# A Minibinder at the Strand Edges of a Cupin Domain

A tyrosine on one of the target's β-strands lies where two parts of the binder converge, a helix and the strand that follows it. The target is a cupin type-2 domain-containing protein from the unclassified Parcubacteria group, and the binder has 79 residues. All structures here are computed rather than measured, as is every verdict on whether a change strengthens, weakens or preserves binding.

Target sequence: MYFHSSFESLAEQNQSFRKEVFTGSSAQIVLMSLLPNEDIGEEVHTDGSGKAFIDGSELELKENDILYIQRGAKHNVVNTSSEKMKLVSIYAPAEHPKGTVHQTKADALDAKH

Starting binder sequence: MEIRREKVERDGHNYEVIYYISDDSVKVEIYRDGELIAAMSFAVNEETKLFYISVAEYVAQAVIEQGAEVIVVPPRRNR

Predicted complex (target, then binder):
């Protein structure tokens, strides 16, 4: 089973803060769209990926960047531009339930409970 | 089309990573002990091919490590 797509097209078309588009046995692909000055929020993988608490730092990302975040690292991503930022997150293993759609950051925060 | 193969032993498992690189796609398959555990294919062009080869390499690393997230900021098509 293969996932094939144009990340440019998928990411650009996505208007949701978070939208799962592929969940396999070992990897998951999630689209994100951040409003200007919006951040993803602090994430910690707690369900079989391991757990770590490290002082958070904010990272600025731009086109053609790749960020690799290993197990246990806390992180945040902030859109510092005046336009929406489109991202693709690939989790190994899957982090979000299949079919997850969070229209807004507030929806995503509510879902963490 | 170019085919690259890598073998990695990690945590008691034997992985094989196979990259299929062409002018319009980059594909990666990850096998663990002979079983395909992940496969992805990315549409590319001349300008983005190298970027998605790097994405494929990080995806394979994330799958083998089983506990990583790869965040990709795709090139914008602003023309």

The tyrosine is target Y68. The binder's fourth strand pairs with target F3 and S5, its helix lies across target I66 and Y68, and its fifth strand runs between target segments N64–I69 and V88–A92 before ending in a tail. Changes always refer to the binder, and each design is made from the best design so far.

## The fifth strand and its flanking loops

The first design combines V70→A, I71→H, P74→R and P75→D. V70 touches target Y68, I71 nestles among target L67, I69 and L87, and both prolines meet target E8, with P74 also reaching F7. The changes are predicted to weaken affinity greatly and are dropped. No reliable bound structure emerges. A polar histidine in a hydrophobic pocket and an aspartate beside a glutamate are both plausible causes.

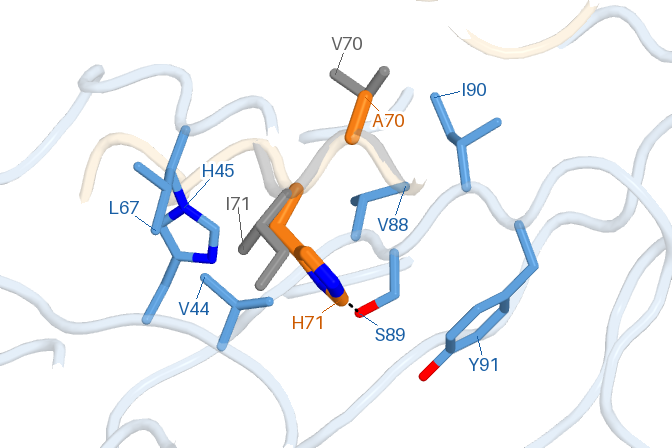
I71→H and V70→A near target L67, S89 and I90, with old side chains in gray, new ones in orange and target residues in blue. Throughout, dashed lines are the polar contacts of just the one model drawn; a bond that most other predictions lack is treated as absent in the text.

P75→R alone replaces the proline resting against target E8. Predicted affinity improves, and this becomes the best design so far. The arginine only brushes target E8, E63 and N64, but the binder's R76 gains contact with target K86 and a hydrogen bond to the K84 backbone. Positive charge probably suits this acidic patch, and removing proline may let the tail settle.

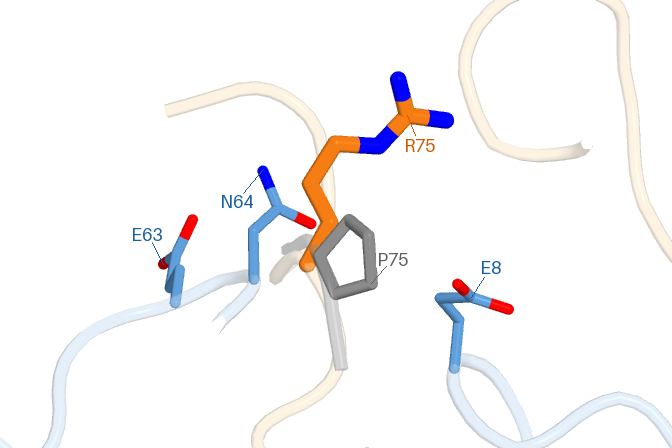
P75→R beside target E8, E63 and N64.

Q66→Y alters the loop before the fifth strand, where glutamine hydrogen-bonds to the backbone of target S26 and, through its own backbone, to R71. Carrying tyrosine, the binder forms a modelled interaction about as strong as before, and the change is not kept. The R71 bond remains, while contact with target P93 replaces the S26 bond, apparently an even trade.

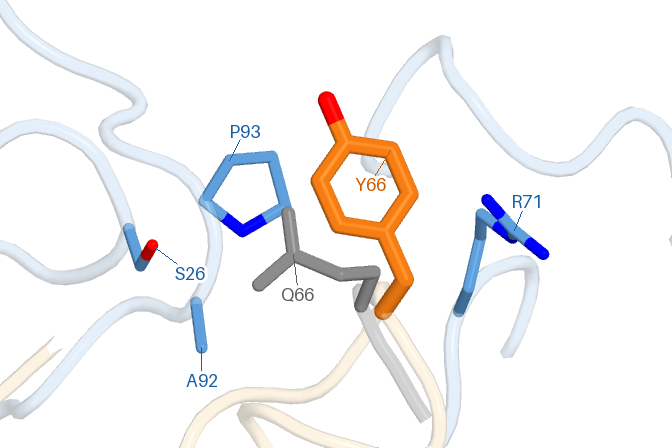
Q66→Y among target S26, R71, A92 and P93.

## The helix and the segments beyond it

Next come Y52→I, V55→F and R76→H. Y52 touches target F7 and hydrogen-bonds to E8, and V55 meets target I66. R76 forms a salt bridge with target E12 and contacts E63, K84 and K86. The set is predicted to weaken affinity sharply and is discarded. Its placement on the target is uncertain, so the cause is unresolved, although phenylalanine may be too large for the valine's space.

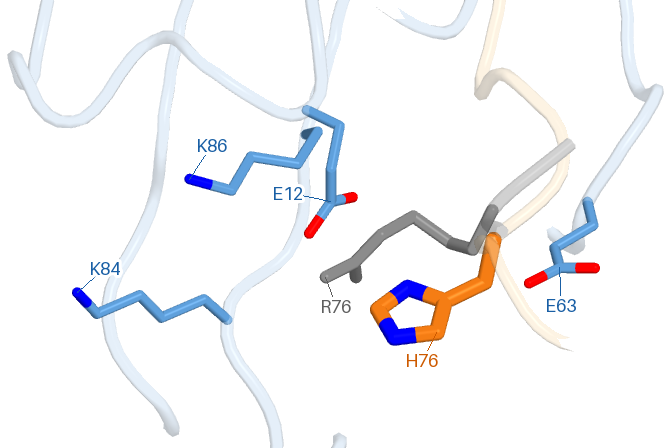
R76→H near target E12, E63, K84 and K86.

F51→P, Y52→T, Q61→F and R76→S revisit two of those positions. They also replace F51, which covers target N64, D65 and I66, and Q61, which leans on target Y68. Computed affinity worsens greatly, and none is retained. Again there is no dependable complex to inspect. Proline may distort the helix just as the aromatic rings at 51 and 52 are removed.

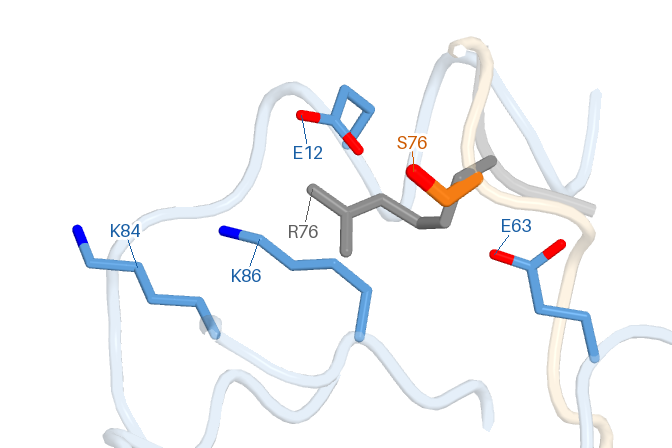
R76→S with target E12, E63, K84 and K86.

V63→P, V70→Q and I71→Y span helix and strand. V63 grazes target S26, A27 and A92, V70 adjoins target Y68, and I71 fills the pocket by target L67. With these changes, the modelled interaction is far weaker than that of the best design so far, which stands. The binder finds no well-defined position. Proline in the helix or polar groups at hydrophobic strand positions could be responsible.

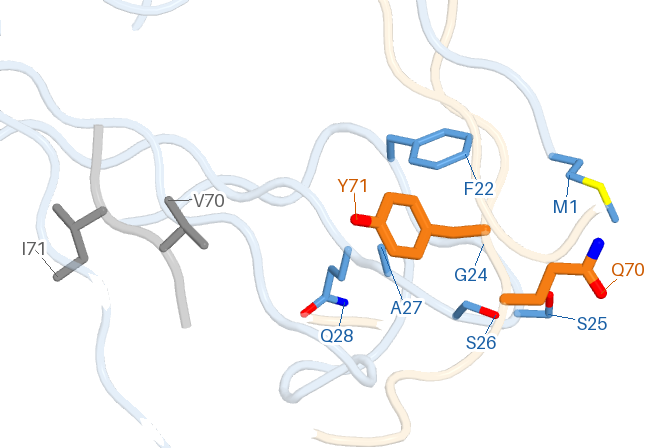
I71→Y and V70→Q, laid onto the earlier design's pose, with target F22 and G24 to Q28.

## The paired strands and their neighbours

A38→E, A39→S, V73→M and R76→N involve both strands and the tail. A38 scarcely reaches target S26, A39 touches target Y2 and pairs with F3, V73 lies against target L61–E63, D65 and L87, and R76 bridges to target E12. Together they are predicted to improve affinity, and all are carried forward.

E38 now lies against target F22, S26 and A27, hydrogen-bonding to the backbone of the last two. M73 keeps its backbone pairing and extends to target M85. S39 makes only light contact, and N76 gives up the salt bridge, which is evidently dispensable here. The longer side chains at 38 and 73 probably supply the gain, but neither is tested alone.

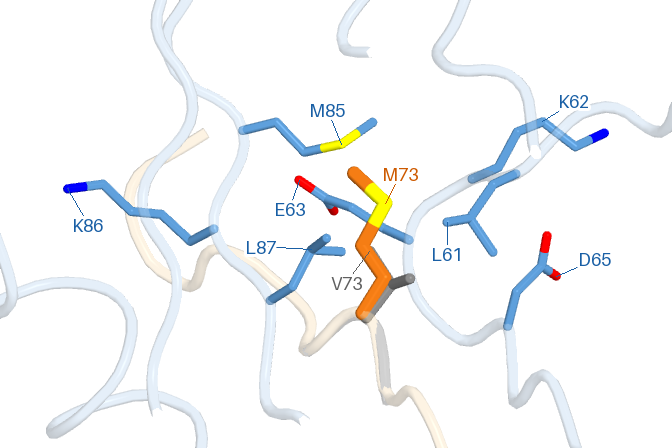
V73→M among target L61, K62, E63, M85 and L87.

The next design makes E38→Y, F51→N and E69→S. E38 holds the target's S26–A27 backbone, F51 covers target N64–I66, and E69 hydrogen-bonds to target H75 and S89. Predicted affinity falls steeply, and the design is set aside. Y38 keeps surface contact but loses the hydrogen bonds. N51 bonds to the target N64 backbone but leaves I66, and S69 no longer bonds to target H75 or S89. Any of these losses could contribute.

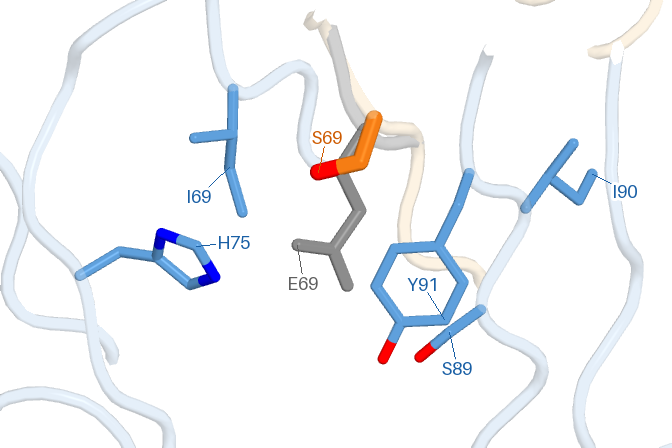
E69→S near target I69, H75, S89 and Y91.

E69→S returns with I37→L, I71→F and V72→A. I37 bonds through its backbone to target S25 and S26, I71 occupies its hydrophobic pocket, and V72 touches target F7. So altered, the binder is expected to interact far more weakly, and the changes are dropped. L37 keeps the backbone bonds and F71 reaches additional target residues, including I40 and V77. However, A72 loses target F7, and S69 bonds to target H45 instead of H75 and S89. Two large losses sharing E69→S suggest that the glutamate matters, without isolating it.

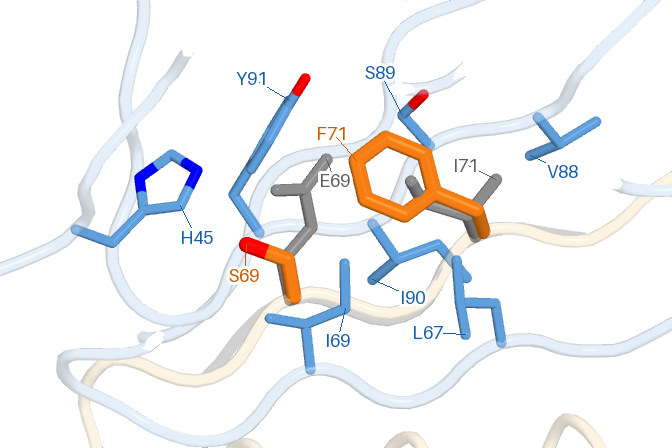
I71→F and E69→S near target H45, L67, I69, S89 and Y91.

A43→V, N45→D and Q61→K follow. A43 pairs with target S5 and touches S6, N45 has no persistent partner, and Q61 meets target Y68 through both side chain and backbone. The changes are predicted to improve affinity and enter the best design so far. V43 adds side-chain contact with target S5, D45 still has no steady partner, and K61 stays against target Y68 without the backbone bond. Valine's preference for β-strands may steady the pairing, though the credit is shared. The binder's Y52 lets go of target E8, so that bond appears inessential.

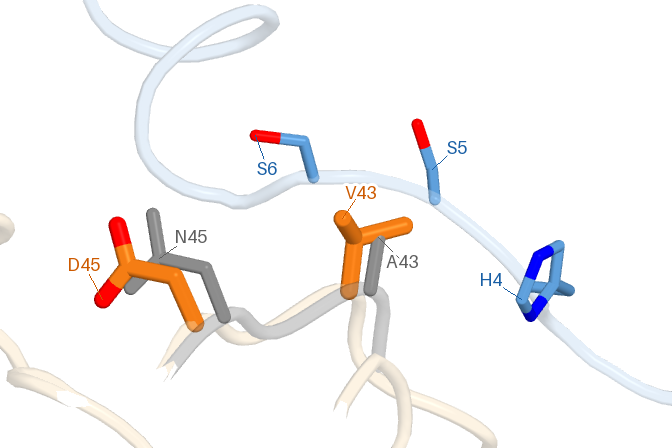
A43→V and N45→D with target H4, S5 and S6.

E38→V, F42→L, E69→V and M73→F put hydrophobic replacements on both strands. E38 grips the target S26 loop, and F42 touches target F3 and F7. E69 bonds to target H75, S89 and Y91, while M73 lies by target L61 and M85. Computed affinity worsens, and the set is rejected. V38 makes only faint contact, L42 loses target F3, and the binder shifts. V69 now pairs with target I90 and F73 with K86, facing F7 and A11. The fifth strand seems to slip out of register, perhaps because its polar anchor is gone or the new ring fits the methionine's site poorly.

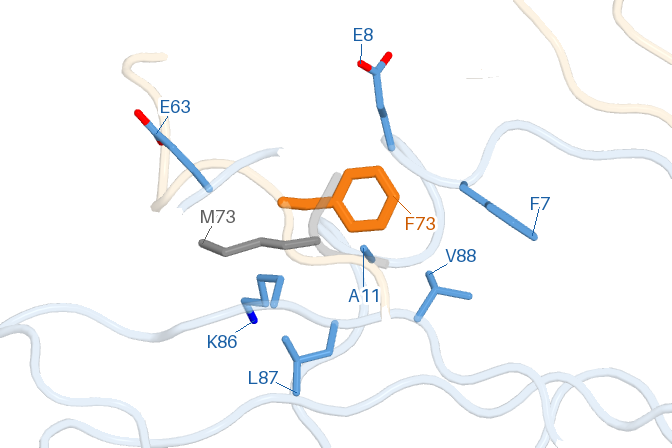
M73→F with target F7, E8, A11, K86 and V88.

## The helix face and adjoining strand positions

T48→N, F51→L and Y58→L all lie in the helix. T48 skims target E8, F51 covers target N64–I66, and Y58 spans target I66 and Y68. Carrying them, the binder roughly matches the best design so far in modelled strength, and they are not adopted. N48 hydrogen-bonds to target E8, L51 retains N64 and I66, and L58 retains Y68. Leucine apparently provides enough hydrophobic cover, unless the new bond masks a loss.

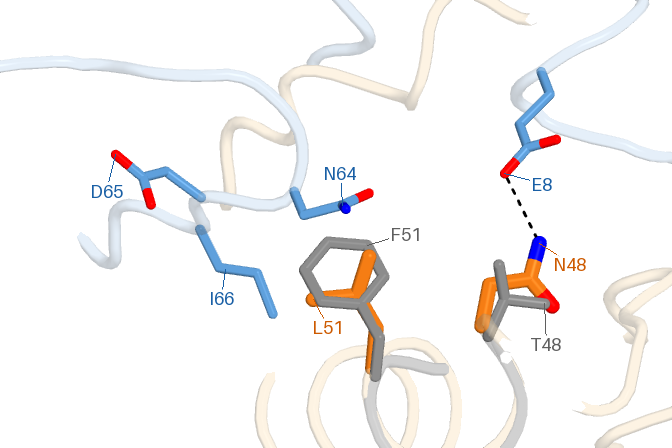
F51→L and T48→N near target E8, N64, D65 and I66.

V59→I enlarges a side chain resting on target I90. It is predicted to leave affinity essentially unchanged, and valine stays. Isoleucine meets the same partner, and the binder's V70 also comes against target I90. There seems to be room for an extra carbon but little reward for it.

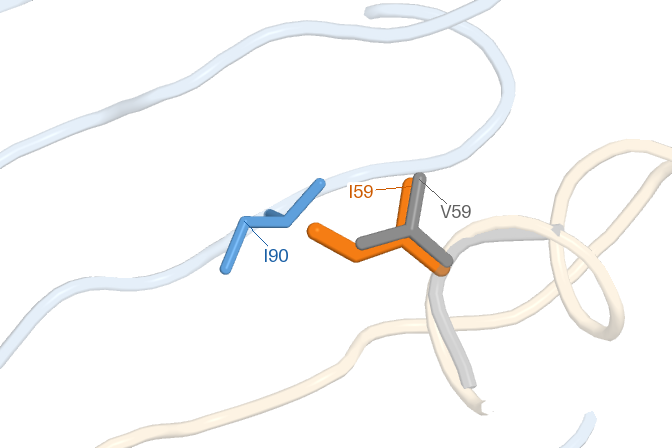
V59→I against target I90.

F51→L and Y58→L, both replacing rings over target I66, are now joined by A68→G. That alanine touches target Y68 and pairs with A92. Predicted affinity is about maintained, and the design is not carried forward. The leucines behave as before, and glycine keeps the backbone pairing while losing target Y68. Because T48→N is absent, the leucines evidently do not need its help.

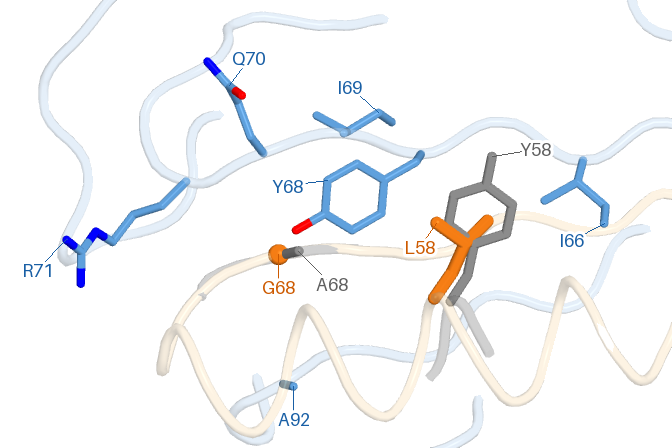
A68→G and Y58→L around target I66, Y68 and A92.

T48→N, V59→I and A68→G recombine changes at residues facing target E8, I90 and Y68, respectively. With all three, the computed interaction is about equal to that of the best design so far, which remains. The E8 bond, the I90 contact and glycine's pairing with target A92 all recur. These modest adjustments do not appear to add up to an advantage.

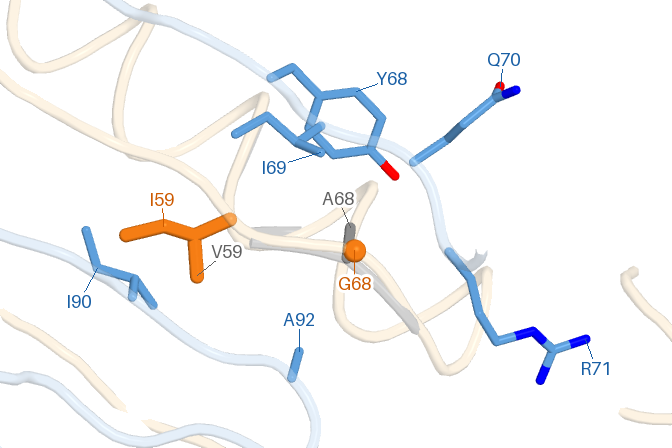
A68→G and V59→I near target Y68, I90 and A92.

I37→H, V43→T, F51→Y and R77→K are spread across the interface. I37 bonds to target S25 and S26, V43 touches target S5 and S6, F51 covers target N64–I66, and R77 forms a salt bridge with target E8. The changes are predicted to weaken affinity and are dropped. K77 preserves the bridge, and Y51 adds a bond to the target D65 backbone. H37 loses the backbone bond to target S26, and T43 loses side-chain contact with S5. A looser fourth strand is plausible, but the contacts do not settle the cause.

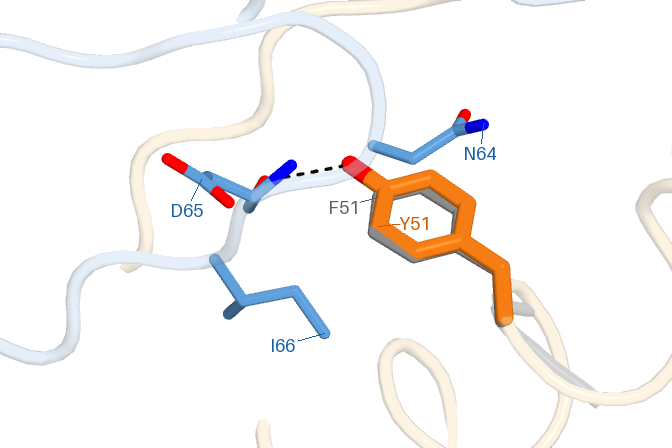
F51→Y over target N64, D65 and I66.

## What the target asks of a binder

The best design overall carries A38→E, A39→S, A43→V, N45→D, Q61→K, V73→M, P75→R and R76→N. It is predicted to bind far better than the starting design, with a confidently modelled interface.

Final binder sequence: MEIRREKVERDGHNYEVIYYISDDSVKVEIYRDGELIESMSFVVDEETKLFYISVAEYVAKAVIEQGAEVIVMPRNRNR

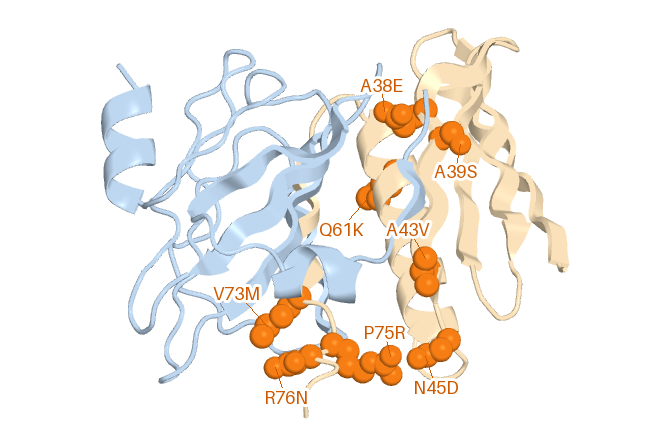
The final complex, with the target in pale blue, the binder in pale orange and side chains that differ from the start as orange spheres.

The predictions favor two binder strands held in register by backbone pairing. On the fourth, they favor glutamate at 38 to bond with the target's S26–A27 loop, hydrophobic residues at 40 and 42 against target F3, F7 and F22, and valine at 43. On the fifth, they favor glutamate at 69 reaching target H75, S89 and Y91, despite the like charge of nearby target E43. Branched hydrophobic residues follow at 70 to 72, then a flexible methionine at 73. Most of these preferences are inferred from grouped changes.

The helix needs hydrophobic cover over target I66, Y68 and I90, with leucine tolerated at 51 and 58 and isoleucine at 59. In the tail, arginine at 75 is the only single change predicted to help, and in the final model it joins R77 in salt bridges to target E8. The predictions argue against proline in the helix, polar or aromatic replacements at 71, and removal of the glutamates at 38 and 69.